# Fitting a minibinder to an arginine-rich face of Cse2

A surface crowded with arginines poses an awkward chemical problem. Its charges invite acidic partners, but water already solvates them well, and between them lie nonpolar groups with different needs. The target here, a CRISPR-associated protein of the Cse2 family from Gammaproteobacteria, presented such a site: a largely helical face mixing arginines with leucine, isoleucine, proline, histidine and some acidic residues.

Target sequence: MNKKSISRPFIEYLFKRIQQDKGFAARMRKADNPATEYQCWDTLASFDINLEFTNQRLPFTLVAAAIARSDQVMNGDLKIGRALALAFDDGNKNEQAIARLRRLLACSDIEELFHILRPLIRLVQSRKTPAIDYISLLDDLRWFYKDSERVKARWAQQFYKKEDDLQQEDA

Starting minibinder, 71 residues long: MTEADFYLRLEDIEDVVFEGNQEERRQALKDAKELHKEFDAFYEANGGDREPFRLIGQIFEMLFDLFDDFL

In silico complex, binder last:
């Protein structure tokens, strides 16, 4: 399967459906909790996502819950590594921000990442950063099992890179 | 108490950090400290080997850092 072929339609579907259906939105907010994850499985199956393997399933449940918690109404342009830097005063020079990045880079599989990245996304969302690019994030998470070191390097580059064109206000 | 139970209880505490008021956060911090003591006992009962429980330890460290941010 072309890994990028379903990320955009999945994310766009989520943004649209969450705004139209508050019951759906409530179910997606709980998609990253093992006790309630089953409530989103019909949606995942409708995109032919393999529910039997965590490296196939968890990327989608993580971003579904993140989008459902956010006030964001459409996909944005902010890459997750940059978003983490912008969540702190002084950005990528802030020692707390660097410590958070270090914890993220210590993850070696999707299950570890699920537990460490979730609170980091929630932290970013609490800080009024520009709209996040969840399509790009979903692509990264789907690729993680194949080459986690390359994905982590990308996030570090985003964290340390200063982007001139990046919008820093909520849309 | 199982390893899975720690993950579920930690997620509940995380939810209070992000969604609770200050009184609820103070109670959640107390709950996290108590849970950390339970984790130490669970860890020791499993022979004191830290590697199988490294992720739970990292989640506790993250959570305490978050309390510093929100309290």

The binder met this face with its first and third helices. Each trial made one or two mutations in the best design so far and was compared with that design. All structures and changes in binding were computed, and none was measured.

## Trial 1: E11A/E14D

These mutations shortened two acidic side chains on binder helix 1. Glu11 had touched the target's Asn33 and formed a salt bridge with its Arg118, while lying near the like charge of its Asp32. Glu14 had paired with target Arg118 and Arg122 and rested against Pro119.

When the binder underwent E11A/E14D, its complex with the target was predicted to form less readily. Ala11 hardly reached the target, while Asp14 kept the salt bridges but left Pro119. Elsewhere, binder Asp15 picked up target Arg118, and binder Asp65 lost target Arg100. Shorter reach may have cost affinity, but the two mutations could not be judged separately.

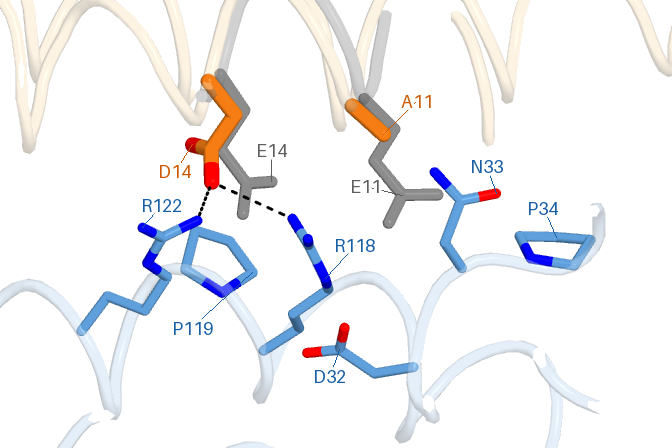
Binder mutations E11A/E14D near target Asp32, Asn33, Arg118, Pro119 and Arg122, with old side chains in gray, new ones in orange and target residues in blue. Throughout, dashed lines are the polar contacts of just the one model drawn; the description keeps to bonds found in a majority of the models.

## Trial 2: E19W/L55K

Glu19, on binder helix 1, had formed a salt bridge with target Arg122. Leu55, on helix 3, had lain against target Glu112 and Ile116.

For the E19W/L55K variant, predicted binding deteriorated sharply. Trp19 only grazed Arg122, while Lys55 paired with target Glu111 and touched His115. The new ion pair probably did not repay the loss of both an existing one and a leucine's nonpolar contact, although either mutation could have dominated.

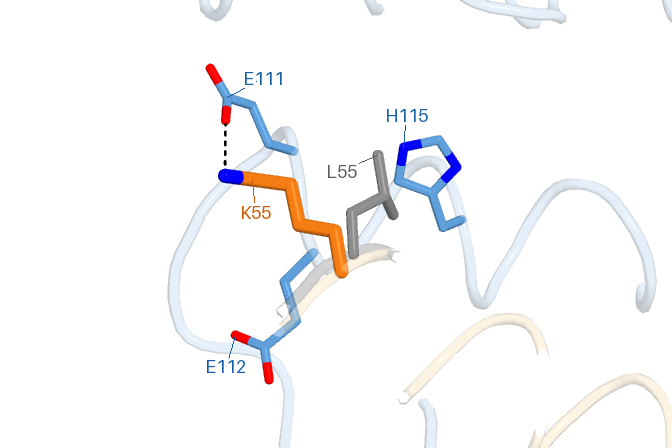
L55K beside target Glu111, Glu112 and His115, with the earlier binder superimposed on the new pose.

## Trial 3: M62Y/L66M

Both positions lay on binder helix 3. Met62 had nestled against target Arg100, Arg103 and Leu120, whereas Leu66 had made only marginal contact with target Arg100, Pro119 and Leu123.

As a result of M62Y/L66M, some computed affinity was lost. Tyr62 met target Arg103, His115 and Ile116 but no longer Leu120, and Met66 settled against Arg100 and Pro119. Helix 1 also changed partners: binder Tyr7 left His115 for the target loop at Asn33 and Pro34, and binder Glu11 lost target Arg118. The rigid ring may have fitted less easily than a flexible chain, though its effect was not isolated.

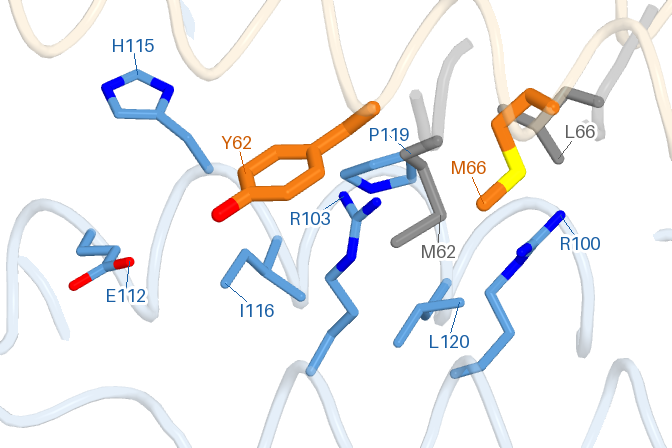
M62Y/L66M among target Arg100, Arg103, His115, Ile116, Pro119 and Leu120.

## Trial 4: Y7E/F18S

Two aromatic residues on binder helix 1 became polar ones. Tyr7 had leaned on target His115, and Phe18 had covered target Pro119, Arg122 and Leu123.

Compared with the best design so far, the binder carrying Y7E/F18S showed a large loss of predicted affinity. It could not be placed reliably on the target, so its contacts were unknown. The rings had plausibly buried surface that glutamate and serine could not cover.

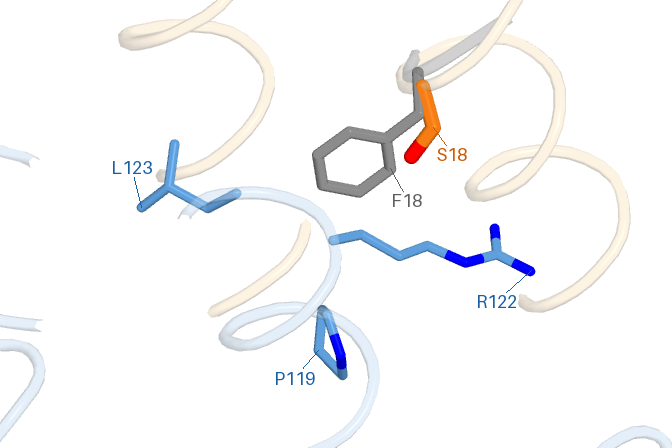
The site of F18S, with target Pro119, Arg122 and Leu123.

## Trial 5: F18Y/D69R

F18Y added a hydroxyl to the binder ring that lay over target Pro119, Arg122 and Leu123. D69R reversed the charge of Asp69, on binder helix 3, which had paired with target Arg100 and Arg127.

With F18Y/D69R, the binder was predicted to hold the target far less firmly. Again no dependable bound arrangement emerged. An arginine facing other arginines could have been repelled, and a hydroxyl could have been costly to bury, but this trial did not distinguish the two.

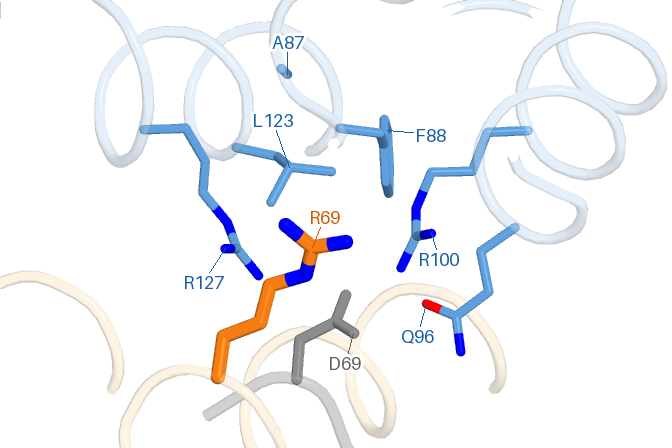
The site of D69R, with target Phe88, Gln96, Arg100, Leu123 and Arg127.

## Trial 6: E61Q

Glu61, on binder helix 3, had made a salt bridge with target Arg103. Glutamine offered nearly the same shape without the charge.

The computed effect of E61Q, judged against the best design so far, was roughly neutral, and the mutation was not kept. Gln61 scarcely met Arg103. The bridge had apparently been worth little, as often happens when an ion pair competes with water.

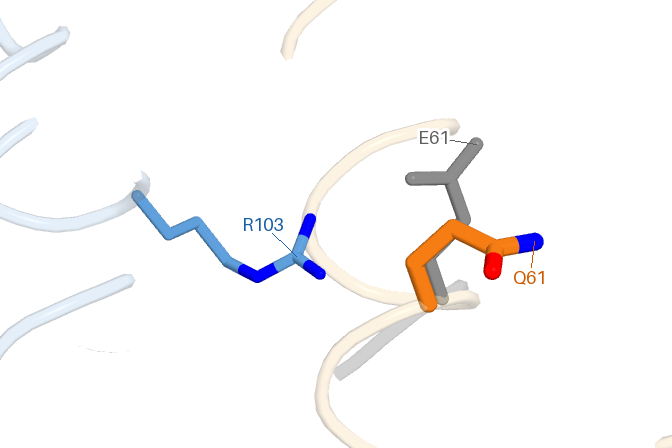
E61Q opposite target Arg103.

## Trial 7: E14P

Proline replaced binder Glu14, the helix 1 residue that had bridged target Arg118 and Arg122 and touched Pro119.

Once the binder underwent E14P, the complex was expected to form much less readily. Pro14 retained only a glancing contact with Arg122, and binder Glu11 shifted from target Asn33 toward Pro34. The missing salt bridges probably mattered. Proline also lacks the backbone NH used in helical hydrogen bonding, so it may have disturbed the helix.

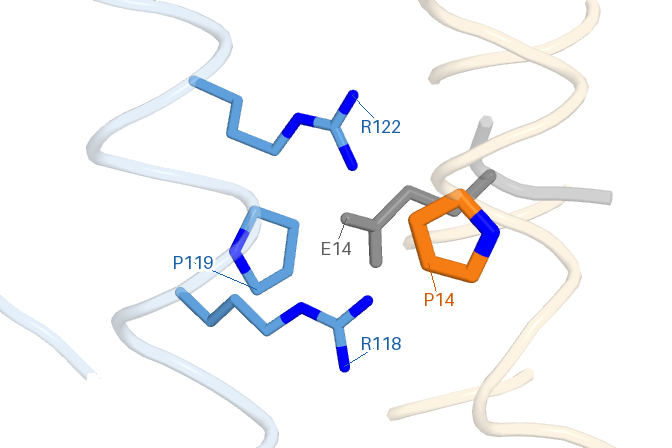
E14P beside target Arg118, Pro119 and Arg122.

## Trial 8: Y43I/D69L

Tyr43, on binder helix 2, had made no lasting contact with the target. Binder Asp69 had formed salt bridges with target Arg100 and Arg127.

For the Y43I/D69L variant, predicted binding improved, and both mutations were carried forward. Ile43 likewise had no stable target contact, while Leu69 lay against target Leu123. Nonpolar contact seemed to suit position 69 better than charge, consistent with the arginine variant in trial 5. An indirect contribution from Ile43 could not be excluded.

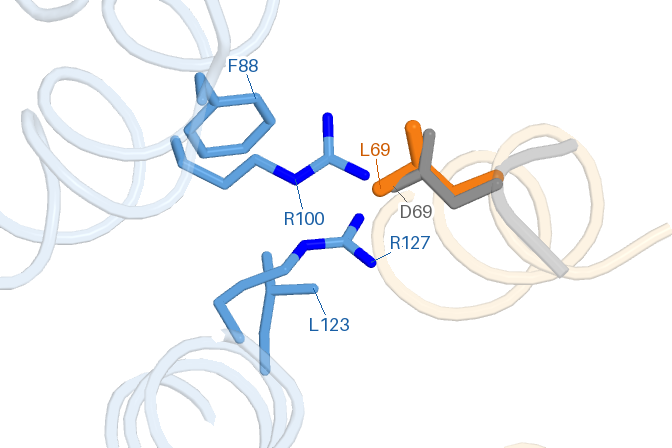
D69L among target Phe88, Arg100, Leu123 and Arg127.

## Trial 9: E61S/D68E

On binder helix 3, Glu61 had paired with target Arg103, while Asp68 had no regular partner on the target.

As a result of E61S/D68E, predicted affinity was neither appreciably gained nor lost, and the pair was set aside. Ser61 only brushed Arg103, and Glu68 found no steady partner. This again suggested that the salt bridge at position 61 was dispensable.

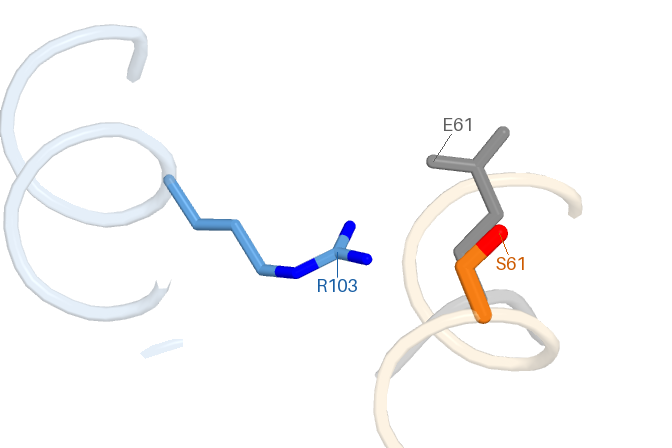
E61S opposite target Arg103.

## Trial 10: M62Q

In the best design so far, binder Met62 lay against target Arg103, Pro119 and Leu120. Glutamine was similar in length but polar.

Compared with that design, the binder carrying M62Q showed essentially no change in computed affinity, so methionine stayed. Gln62 touched target Arg103, Ile116 and Pro119 and formed hydrogen bonds to the backbone of His115 and Ile116. Those bonds may have offset the cost of taking an amide out of water.

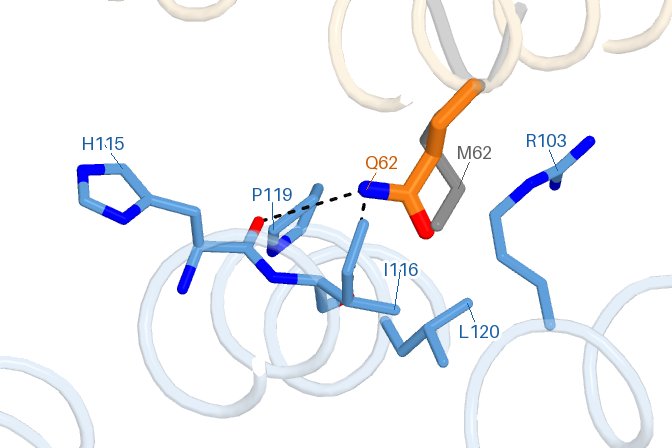
M62Q among target Arg103, His115, Ile116, Pro119 and Leu120.

## Trial 11: D15V/F18D

This pair moved an acidic group about one turn along binder helix 1. Asp15 had paired with target Arg122, and Phe18 had rested on target Pro119, Arg122 and Leu123.

With D15V/F18D, the modelled binder held the target far less firmly, and its position on the target was uncertain. Aspartate was presumably a poor cover for proline and leucine. Every replacement of Phe18 had fared very badly, which implicated the ring, but each had come with a second mutation.

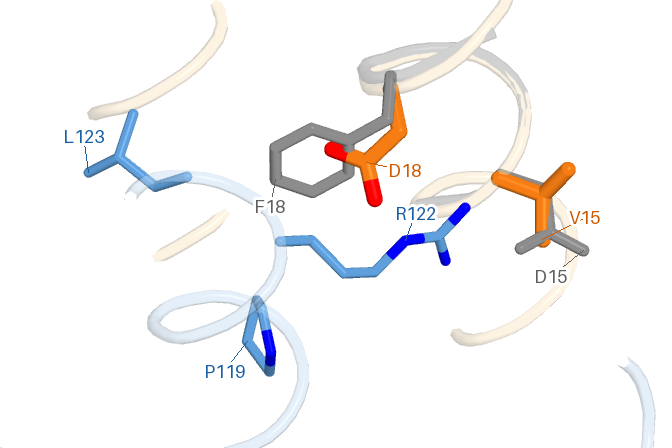
D15V/F18D near target Pro119, Arg122 and Leu123, with the variant superimposed on the earlier design's pose.

## Trial 12: E14M/E61D

Binder Glu14, which had engaged target Arg118, Arg122 and Pro119, lost its charge. Binder Glu61, the partner of target Arg103, was shortened.

The predicted effect of E14M/E61D on binding was a reduction. Met14 touched Pro119 but could form no salt bridges, and Asp61 hardly reached Arg103. Binder Glu11 and Leu55 also lost contacts, although binder Leu69 gained target Phe88. Since position 61 had tolerated other changes, E14M was the likelier cause.

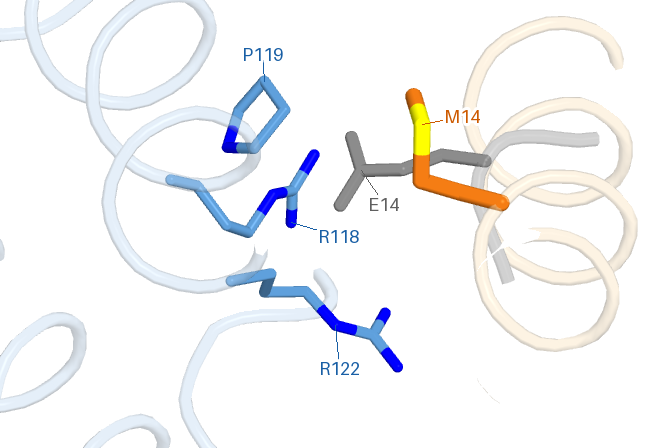
E14M beside target Arg118, Pro119 and Arg122.

## Trial 13: I59P

Proline replaced Ile59, which had rested against target His115 from binder helix 3.

After the binder underwent I59P, its complex was predicted to form more readily, and the mutation was carried forward. Pro59 still touched His115. On binder helix 1, Tyr7 gained a backbone hydrogen bond with target Asn33 and contact with Pro34, and Leu8 met target Ala35. Meanwhile, binder Glu11 lost target Arg118, and binder Glu14 lost target Pro119.

Proline may have adjusted how the helices sat on the target. However, the same loop contacts had appeared in the unfavorable trials 2 and 3, so they did not by themselves explain the gain.

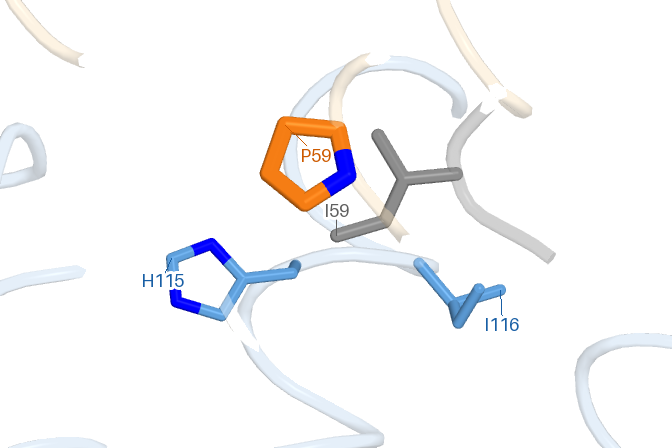
I59P next to target His115 and Ile116.

## Trial 14: M62D

Binder Met62, now in contact with target Arg103, Ile116, Pro119 and Leu120, was exchanged for a short, charged side chain.

For the M62D variant, computed binding deteriorated greatly. Asp62 made a salt bridge with Arg103 but gave up the nonpolar contacts, and binder Asp65 and Leu69 lost interactions with target Arg100. Together with the glutamine and tyrosine variants, this suggested a need for a long, flexible, uncharged residue.

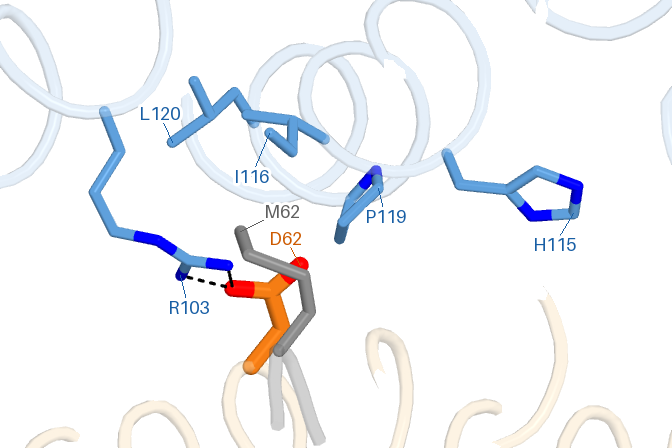
M62D among target Arg103, His115, Ile116, Pro119 and Leu120.

## Trial 15: Q58I

Gln58, on binder helix 3, had touched target Glu112 and formed a hydrogen bond with it.

As a result of Q58I, predicted affinity was gained, and the mutation was kept. Ile58 lost the hydrogen bond but lay against both Glu112 and target His115. Nearby, target Arg103 came to rest on binder Glu61 instead of Met62. Covering the histidine was probably worth more than a hydrogen bond that water could replace.

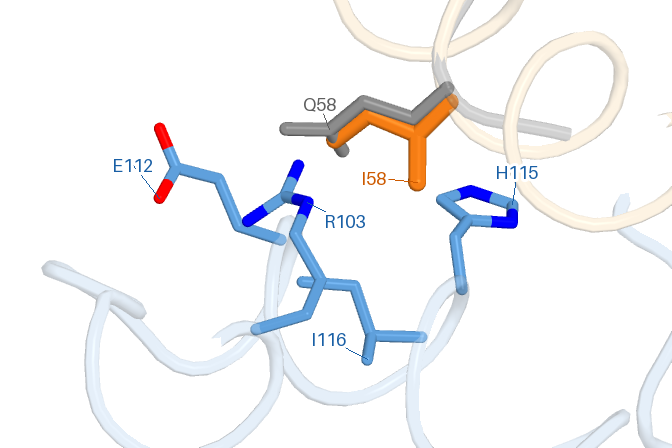
Q58I near target Arg103, Glu112, His115 and Ile116.

## The final design: Y43I/Q58I/I59P/D69L

The best design overall came from trial 15. It was predicted to bind far better than the starting design, and its interface was modelled with confidence.

Final sequence: MTEADFYLRLEDIEDVVFEGNQEERRQALKDAKELHKEFDAFIEANGGDREPFRLIGIPFEMLFDLFDLFL

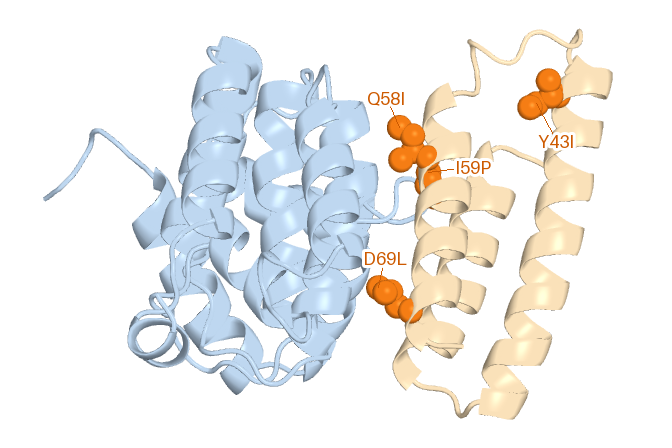
The whole final complex, with the target in pale blue, the binder in pale orange and side chains that differ from the start as orange spheres.

## What this target wanted from a binder

On binder helix 1, the predictions favored keeping glutamate at position 14, within reach of target Arg118 and Arg122, and phenylalanine at position 18, against target Arg122 and Leu123. Binder Asp15 and Glu19 also paired with Arg122, and binder Tyr7 spanned the target's Asn33 loop and His115. Apart from Glu14, these residues were changed only in pairs, so their individual importance was less certain.

On helix 3, the predictions favored mostly nonpolar side chains: isoleucine at 58 and proline at 59 against target His115, methionine at 62 over target Ile116, Pro119 and Leu120, and probably leucine at 55 and 69. Glutamine served about as well at 62, and position 61 did not need its charge.

The predictions argued against aspartate at 62, proline at 14 and, more tentatively, any of the tested replacements for Phe18 or a positive charge at 55 or 69. Despite the target's many arginines, they favored acids only in particular places, and did not reward a salt bridge gained at the expense of nonpolar contact.